Designing a minibinder for chorismate pyruvate-lyase

The target is chorismate pyruvate-lyase from Mycobacterium leprae.

Target sequence: MTNRTLSREEIRKLDRDLRILVATNGTLTRVLNVVANEEIVVDIINQQLLDVAPKIPELENLKIGRILQRDILLKGQKSGILFVAAESLIVIDLLPTAITTYLTKTHHPIGEIMAASRIETYKEDAQVWIGDLPCWLADYGYWDLPKRAVGRRYRIIAGGQPVIITTEYFLRSVFQDTPREELDRCQYSNDIDTRSGDRFVLHGRVFKNL

Starting binder, the first template: MSRREQLLEQQKNESFQTYGLGMRAMRKARREGASDAVIQRIDELQDEAAMKEERHDDYVFGEPDEYPLAEYEQLLAELRALKAEVAKHL

A model of the two together, with the target as the first chain:
């Protein structure tokens, strides 16, 4: 299956929560907290220092040294639902030494370190598409997910240079609008079937499988 | 609401339900130690669901008159058939 890059008009055809999430320049985990109606846990599942920068358009014409690659998951604290998988390339040699020391010696989230350092950043406009989830999810036990995602990729600029390239994959199935018929059925039923295998959670609501 | 819009909404609902059943089927099969053949079959059904979601997106993002209504109805019927096939694994 191929990626479908979305124009601004096509983004307007996404479900409401996805439209909000791909448009935000704010803190993604804070917006997810509101959308999911639960606390969001950030799980750094892989971190690797790359000796050779990957050849990608987002890094062309830059003084690049070392790249820190991070893979993270954003999950609901109570539900355990995976909402977002993300890949970040961090140009650590373009960051102040204090920040690079923290990044390489700890597993603290980059956003917390950047905020504590008071470095001003700017997010460029994102490319948005519909496509497949990244294949690396299967290596960490996520082999049973629906295959389709909304992807978003952008650069974070500090000191006039791109210092972070982030790719985010929103699991489309967990952000779909509640169908009117499904919503009405939930509102009129007080018989919640809790047996395993016949329920799922979407937008913090319990749905009964048909 | 136009007939096209009604069919698209029904396709969306059927696709969503099919994914939910597929996730349940795969989790059940793995929990119960199902054979590699059963796991592969459920994975193939989930791949079919993804391809049909891609066709649904082609209709959503296409021009309203680019496809005859019969194509919309065909995809809806295929989604319903796929949902029933996935449910056999529950």
């Amino acid at each position: 299956m191929t990626n479908r890059t979305l124009s601004r008009e096509e983004i307007r055809k996404l479900d409401r929560d996805l439209r909000i999430l791909v448009a935000t320049n704010g803190t993604l985990t804070r917006v997810l907290n509101v959308v999911a109606n639960e606390e969001i846990v950030v799980d750094i599942i892989n971190q690797q220092l790359l000796d050779v920068a990957p050849k990608i358009p987002e890094l062309e014409n830059l003084k690049i040294g070392r790249i820190l690659q991070r893979d993270i998951l954003l999950k609901g604290q109570k539900s355990g639902i995976l909402f977002v998988a993300a890949e970040s390339l961090i140009v650590i040699d373009l960051l102040p030494t204090a920040i690079t020391t923290y990044l390489t010696k700890t597993h603290h989230p980059i956003g917390e370190i950047m905020a504590a350092s008071r470095i001003e950043t700017y997010k460029e406009d994102a490319q948005v598409w519909i496509g497949d989830l990244p294949c690396w999810l299967a290596d960490y036990g996520y082999w049973d997910l629906p295959k389709r995602a909304v992807g978003r990729r952008y650069r974070i600029i500090a000191g006039g240079q791109p210092v972070i390239i982030t790719t985010e994959y929103f699991l489309r199935s967990v952000f779909q609008d509640t169908p009117r018929e499904e919503l009405d059925r939930c509102q009129y039923s007080n018989d919640i079937d809790t047996r395993s295998g016949d329920r799922f959670v979407l937008h913090g609501r319990v749905f009964k499988n048909l | 609401m136009s007939r096209r819009e009604q069919l698209l909404e029904q396709q969306k609902n059927e696709s969503f339900q099919t994914y939910g059943l597929g996730m349940r089927a795969m989790r059940k099969a793995r929990r119960e130690g199902a054979s590699d053949a059963v796991i592969q079959r459920i994975d193939e059904l989930q791949d079919e669901a993804a391809m049909k979601e891609e066709r649904h997106d082609d209709y959503v993002f296409g021009e309203p008159d680019e496809y005859p209504l019969a194509e919309y109805e065909q995809l809806l019927a295929e989604l319903r058939a796929l949902k029933a096939e996935v449910a056999k694994h529950l």

Every structure and outcome here comes from computation, and none has been measured.

How would you describe the impact of Q17V+Y19D on binding? Strongly negative, most likely, so the template stays. In the starting binder, Gln17 hydrogen-bonds to target Glu182 and Tyr19 rests on target Pro146. Valine cannot make that bond, but the variant cannot be placed reliably on the target, and neither swap can be blamed alone.

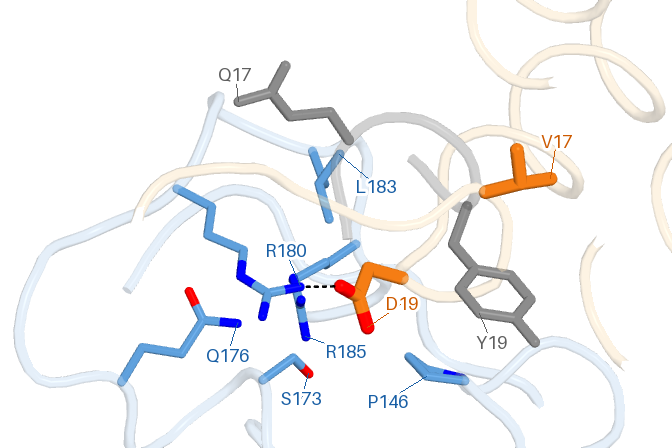
Q17V+Y19D, with the old binder overlaid on the new pose, old side chains gray, new ones orange, and target residues including Pro146, Ser173 and Gln176 blue. Throughout, dashed lines are the polar contacts of just the one model drawn; only those that persist from model to model count as bonds in the text.

Is Y19F+D36P a neutral change as far as binding goes? No, it is predicted to be detrimental. Binder Phe19 keeps target Pro146 and adds Ser173 and Leu183, but binder Met23 loses its hold on that proline. Binder position 36 makes no lasting contact either way. The contacts do not clearly explain the decline.

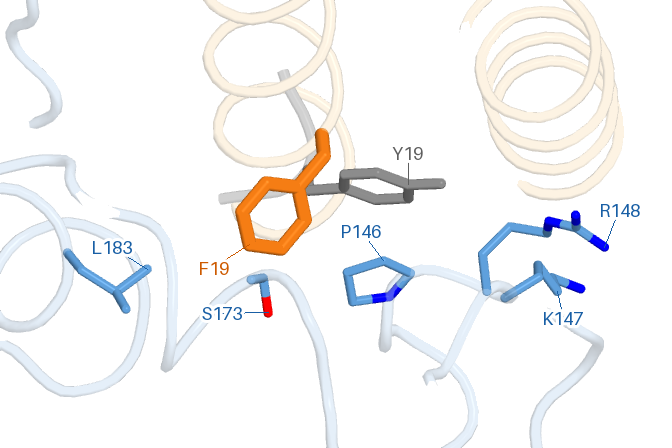
Y19F beside target Pro146, Ser173 and Leu183.

Would F16Y+G20Q strengthen how the binder grips the target? Yes, slightly, in the prediction, and this variant becomes the template. Binder Tyr16 keeps target Gln176 and trades Phe200 and Leu202 for Ser173 and Glu182, polar neighbors that may suit its hydroxyl. Binder Gln20 finds no regular partner, though it may still contribute.

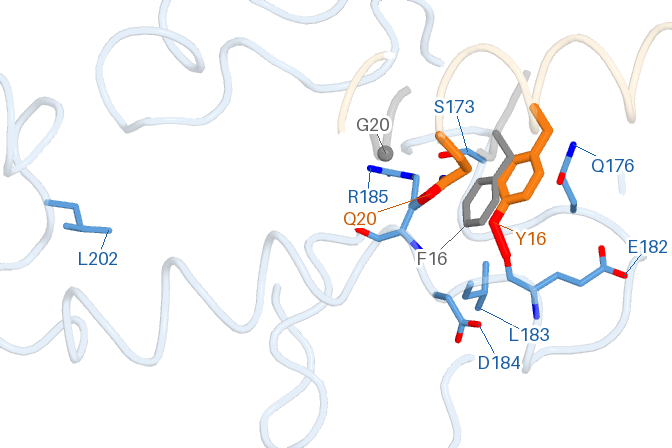
F16Y+G20Q near target Ser173, Gln176 and Glu182.

What impact does D65G have on binding? Negligible, most likely, and the template is unchanged. This binder loop position has no stable contact as aspartate or glycine. The binder shifts, gaining contacts with target Pro179 and Leu210 while losing some with Ser173, Trp143 and Asp144, perhaps an even trade.

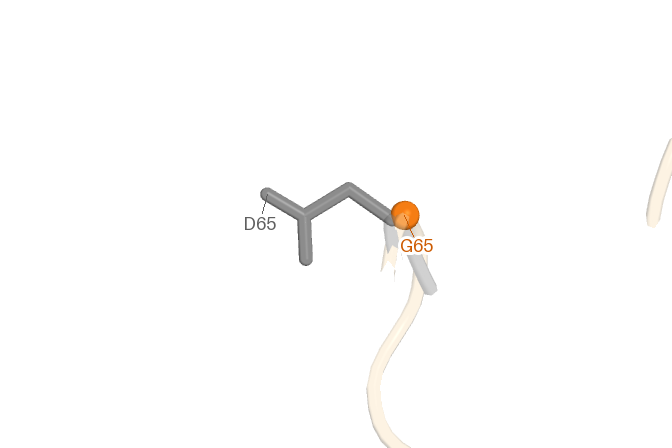
D65G, with the old binder overlaid on the new pose and no target residue close enough to show.

Is M23R+D57Y neutral for binding? No, it is expected to hurt. Binder Arg23 hydrogen-bonds to the backbone of target Leu145 but gives up methionine's contact with Pro146. On the binder's second helix, Tyr57 replaces a salt bridge to target Arg172 with a hydrogen bond. The pose moves, and binder Asp43 loses its bridge to target Lys147. The lost charge pairs may be the cost.

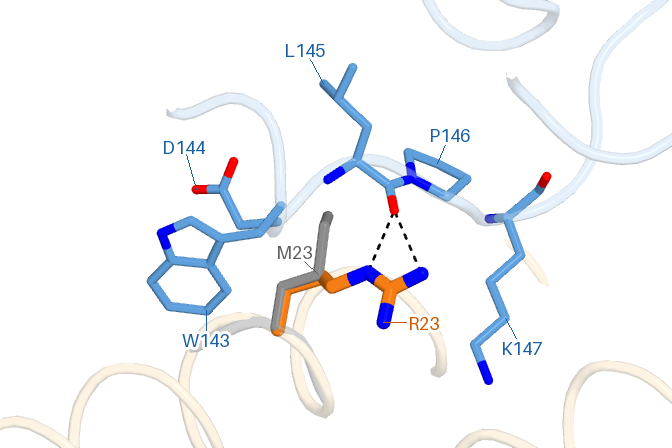
M23R near target Asp144, Leu145 and Pro146, with the old binder overlaid on the new pose.

Would M23R+G62S tighten the grip? No, the modelled grip weakens. Binder Arg23 now forms a salt bridge with target Asp144, while binder loop residue 62 still only grazes target Lys13. Both arginine variants lose position 23's contact with target Pro146 and a bridge to Lys147, which casts suspicion on arginine without isolating it.

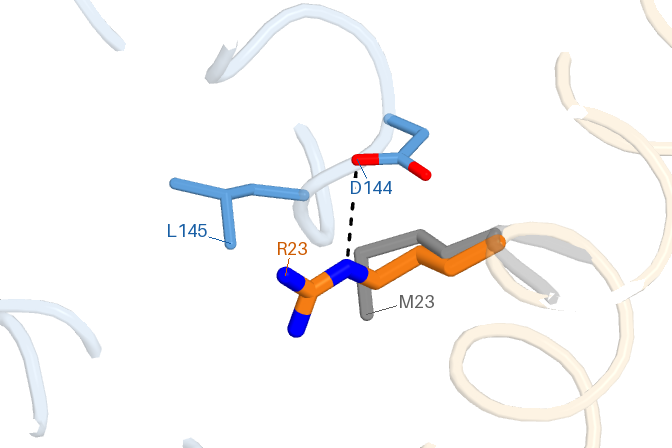
M23R beside target Asp144 and Leu145, with the old binder overlaid on the new pose.

How would you describe the effect of D58Y+F61W? Very negative, most likely. In the template, Asp58 pairs with target Arg4, and Phe61 nestles among target Arg4, Leu6, Glu10, Lys13 and Ile130. Removing the charge while enlarging both side chains may disrupt this patch, but the variant yields no trustworthy pose to check.

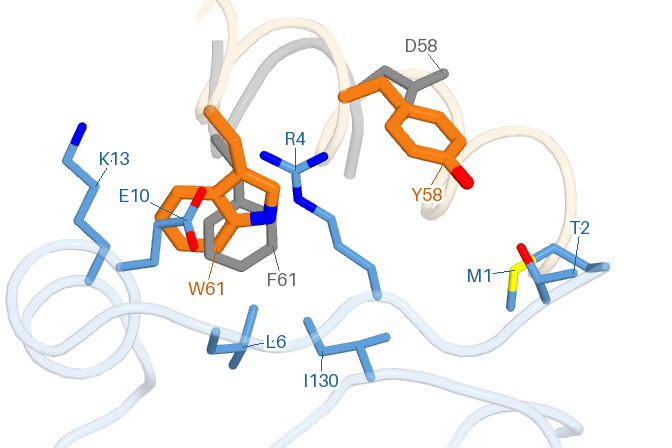
D58Y+F61W among target Arg4, Leu6, Glu10, Lys13 and Ile130.

Is Y19D alone a neutral change? No, it is predicted to be highly beneficial, and it joins the template. Binder Asp19 still touches target Pro146, but the binder resettles: its Gln46 hydrogen-bonds to the backbone of target Asp144, and its Asp47 and Ala50 lean on target Lys147 and Arg148. A smaller, acidic residue near this basic stretch may let the second helix sit better. The same swap fared badly earlier, so its partner Q17V or the older template probably mattered.

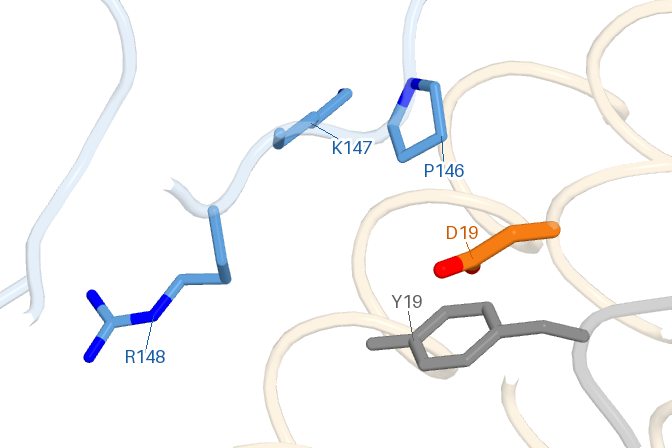
Y19D beside target Pro146, Lys147 and Arg148.

Would S15Q+D36P strengthen binding? Yes, the computed result is slightly better, and both swaps enter the template. Neither binder position, one in each of the first two helices, touches the target consistently before or after, so contacts leave this gain unexplained.

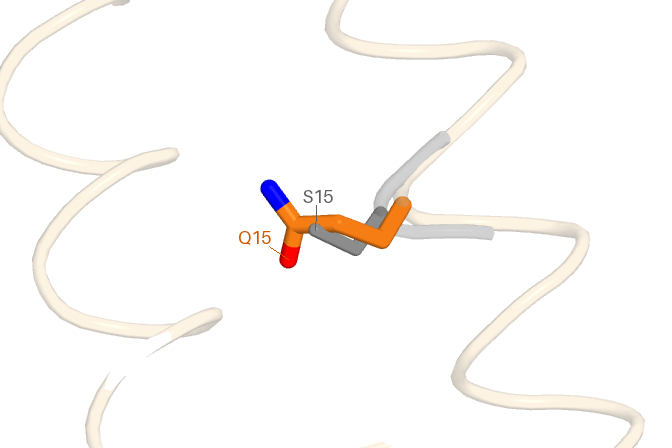
S15Q, with no target residue near enough to draw.

What is the impact of K12L? Negative, most likely. Binder Lys12, in the first helix, forms a salt bridge with target Asp15 and lies against Gln176. Leucine preserves only the latter contact, suggesting that the positive charge is what counts here.

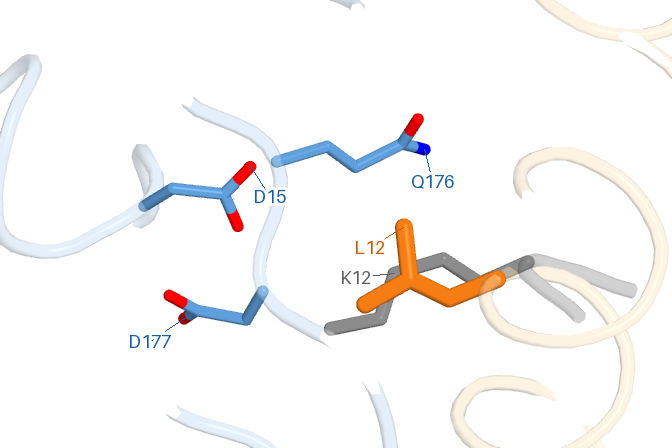
K12L near target Asp15, Gln176 and Asp177.

Is R24I+A50Y neutral as far as binding goes? No, it is predicted to be severely detrimental. Binder position 24, previously free, now meets target Val206, Phe207 and Leu210. Binder Tyr50 hydrogen-bonds to target Asp132 but loses alanine's contact with Met1, and the pose shifts. Either the new greasy patch or the bulky ring may draw the binder out of a better position.

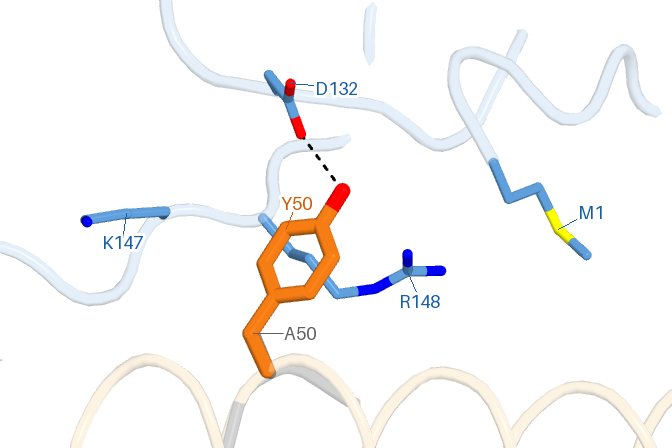
A50Y among target Met1, Asp132, Lys147 and Arg148.

Would E9M strengthen the binder's hold? No, predicted binding stays roughly where it was, and so does the template. Binder Glu9 has no lasting partner, whereas methionine reaches target Pro179 and Glu181. Extra contact alone need not improve a design.

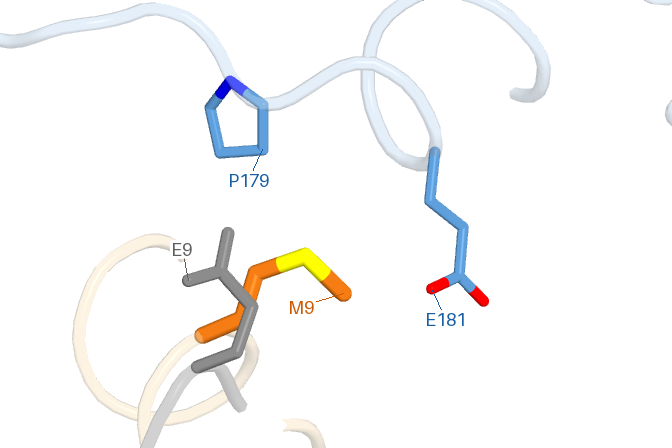
E9M beside target Pro179 and Glu181.

How much impact does Q17E+M51E have? Very little, most likely, and neither swap is kept. Binder Glu17 gains contact with target His203, while binder Glu51 only brushes target Met1, against which methionine used to rest. The changes may cancel, or both may be unimportant.

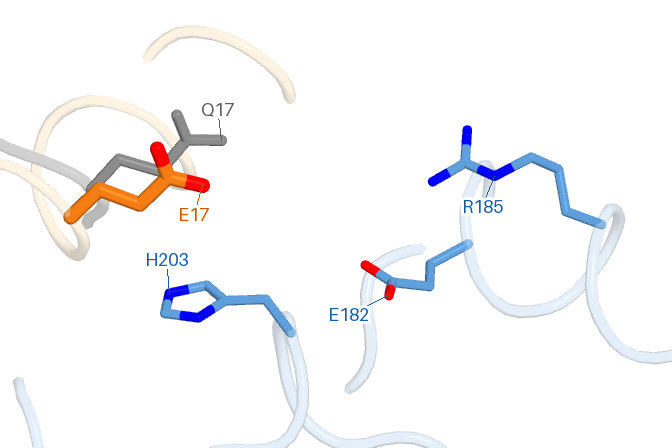
Q17E near target Glu182, Arg185 and His203.

Is Y16N a neutral change? Yes, it is predicted to be neutral, and the template keeps tyrosine. Although the pose moves, binder Asn16 stays against target Gln176 and adds a hydrogen bond to it. An aromatic ring seems dispensable here.

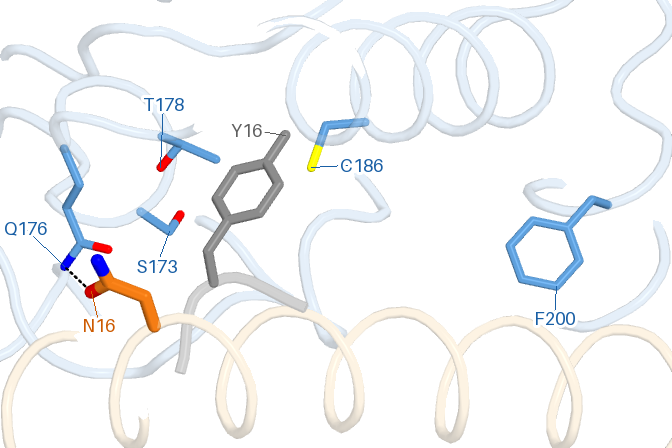
Y16N near target Ser173, Gln176 and Thr178.

Would D19W+R27M strengthen the grip? No, it is expected to weaken it greatly. Binder Trp19 reaches beyond target Pro146 to Ser173, Leu202 and Phe207, while binder Met27 cannot keep arginine's salt bridge to target Asp144. The binder shifts, and its Met26 and Gln46 also let go of that aspartate. New hydrophobic contacts apparently cannot replace this anchor.

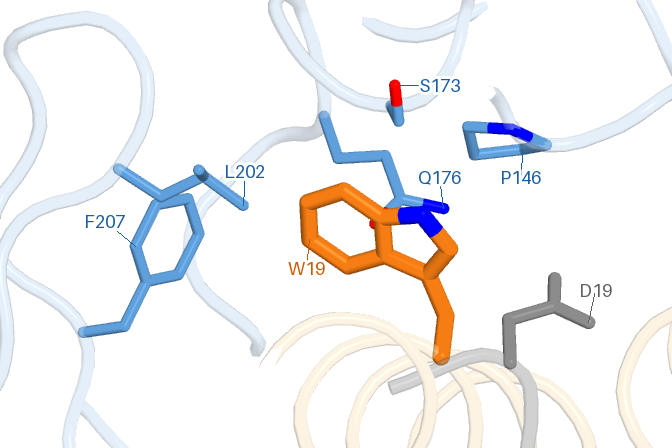
D19W among target Pro146, Ser173, Leu202 and Phe207.

How would you describe the impact of Q20D+F61L? Negligible, most likely, so the template stands. Binder position 20 loses only a glancing contact with target Ser173. Binder Leu61 no longer reaches target Ile130 but retains Arg4, Leu6, Glu10 and Lys13, so a smaller hydrophobic side chain appears sufficient.

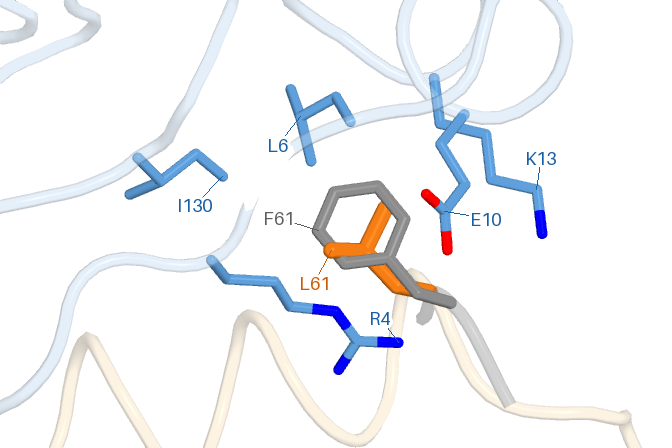
F61L among target Arg4, Leu6, Glu10, Lys13 and Ile130.

Is R30Y+Q46D neutral for binding? No, the modelled effect is detrimental. Binder Tyr30 lies on target Trp143, as arginine did. Binder Asp46 loses glutamine's hydrogen bond to the backbone of target Asp144, and the pose shifts. Aspartate is shorter and cannot donate that bond, a plausible cause, though the swaps are not separated.

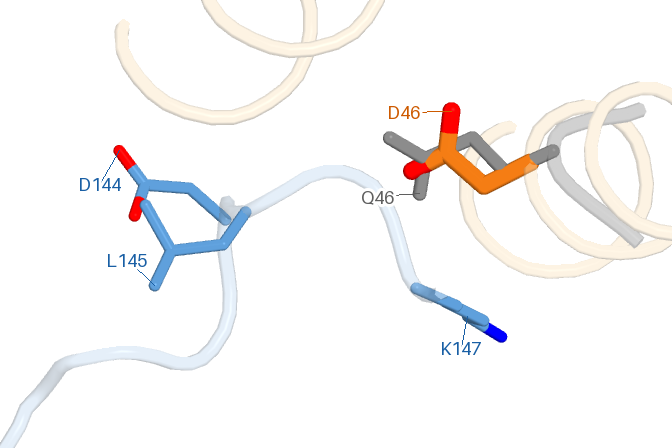
Q46D near target Asp144, Leu145 and Lys147.

Would M23W+R27D improve the binder's grip? No, the predicted grip is far weaker. Binder Trp23 leaves target Leu145 and spreads from Pro146 to Ser173, Arg205, Val206 and Phe207. Binder Asp27 hydrogen-bonds to target Asn209, and the bridge to Asp144 is gone. Added bulk and a reversed charge probably displace the first helix, which loses contacts with target Trp143 and Gln176.

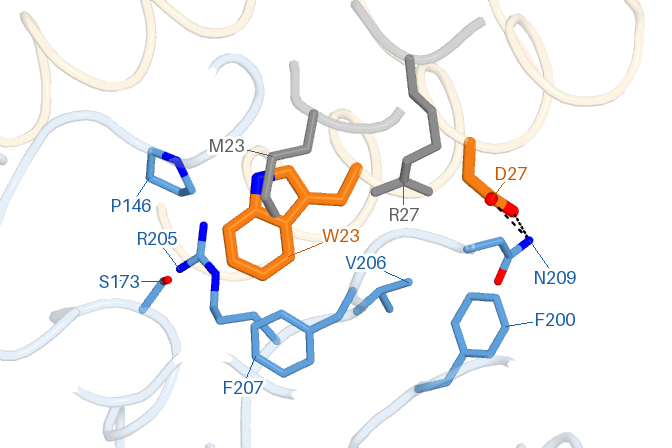
M23W+R27D near target Pro146, Arg205, Phe207 and Asn209.

The best design overall carries S15Q+F16Y+Y19D+G20Q+D36P. It is predicted to bind far better than the start, with a confidently modelled interface.

Final sequence: MSRREQLLEQQKNEQYQTDQLGMRAMRKARREGASPAVIQRIDELQDEAAMKEERHDDYVFGEPDEYPLAEYEQLLAELRALKAEVAKHL

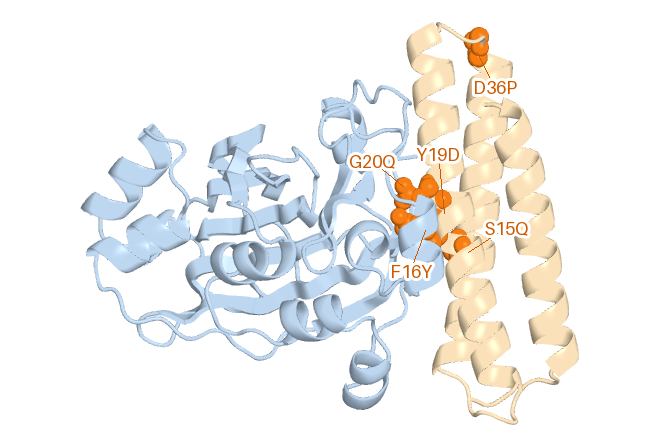
The final complex, with the target pale blue, the binder pale orange and side chains that differ from the start as orange spheres.

The predictions favor a binder that matches the target's charges and holds its loop from Trp143 to Lys147. On the binder's first helix, that means positive Lys12 and Arg27 facing target Asp15 and Asp144, flexible hydrophobic Met23 against target Leu145 and Pro146, and small, acidic Asp19, the clearest single gain. Binder position 16 accepts tyrosine or asparagine against target Gln176.

On the second helix, the favored design keeps Gln46 bonded to the target backbone, a small Ala50, and phenylalanine or leucine at 61. Its acidic Asp43, Asp47, Glu53, Asp57 and Asp58 meet target Lys147, Arg172 and Arg4, although none is tested alone.

The predictions disfavor removing the charge at binder position 12. With less certainty, because the swaps come in pairs, they also disfavor losing the salt bridges at 27, 57 and 58, arginine at 23, aspartate at 46, tyrosine at 50, and tryptophan at 19, 23 or 61. Variants that reach toward target Phe207 while loosening their hold on the loop consistently fare worse.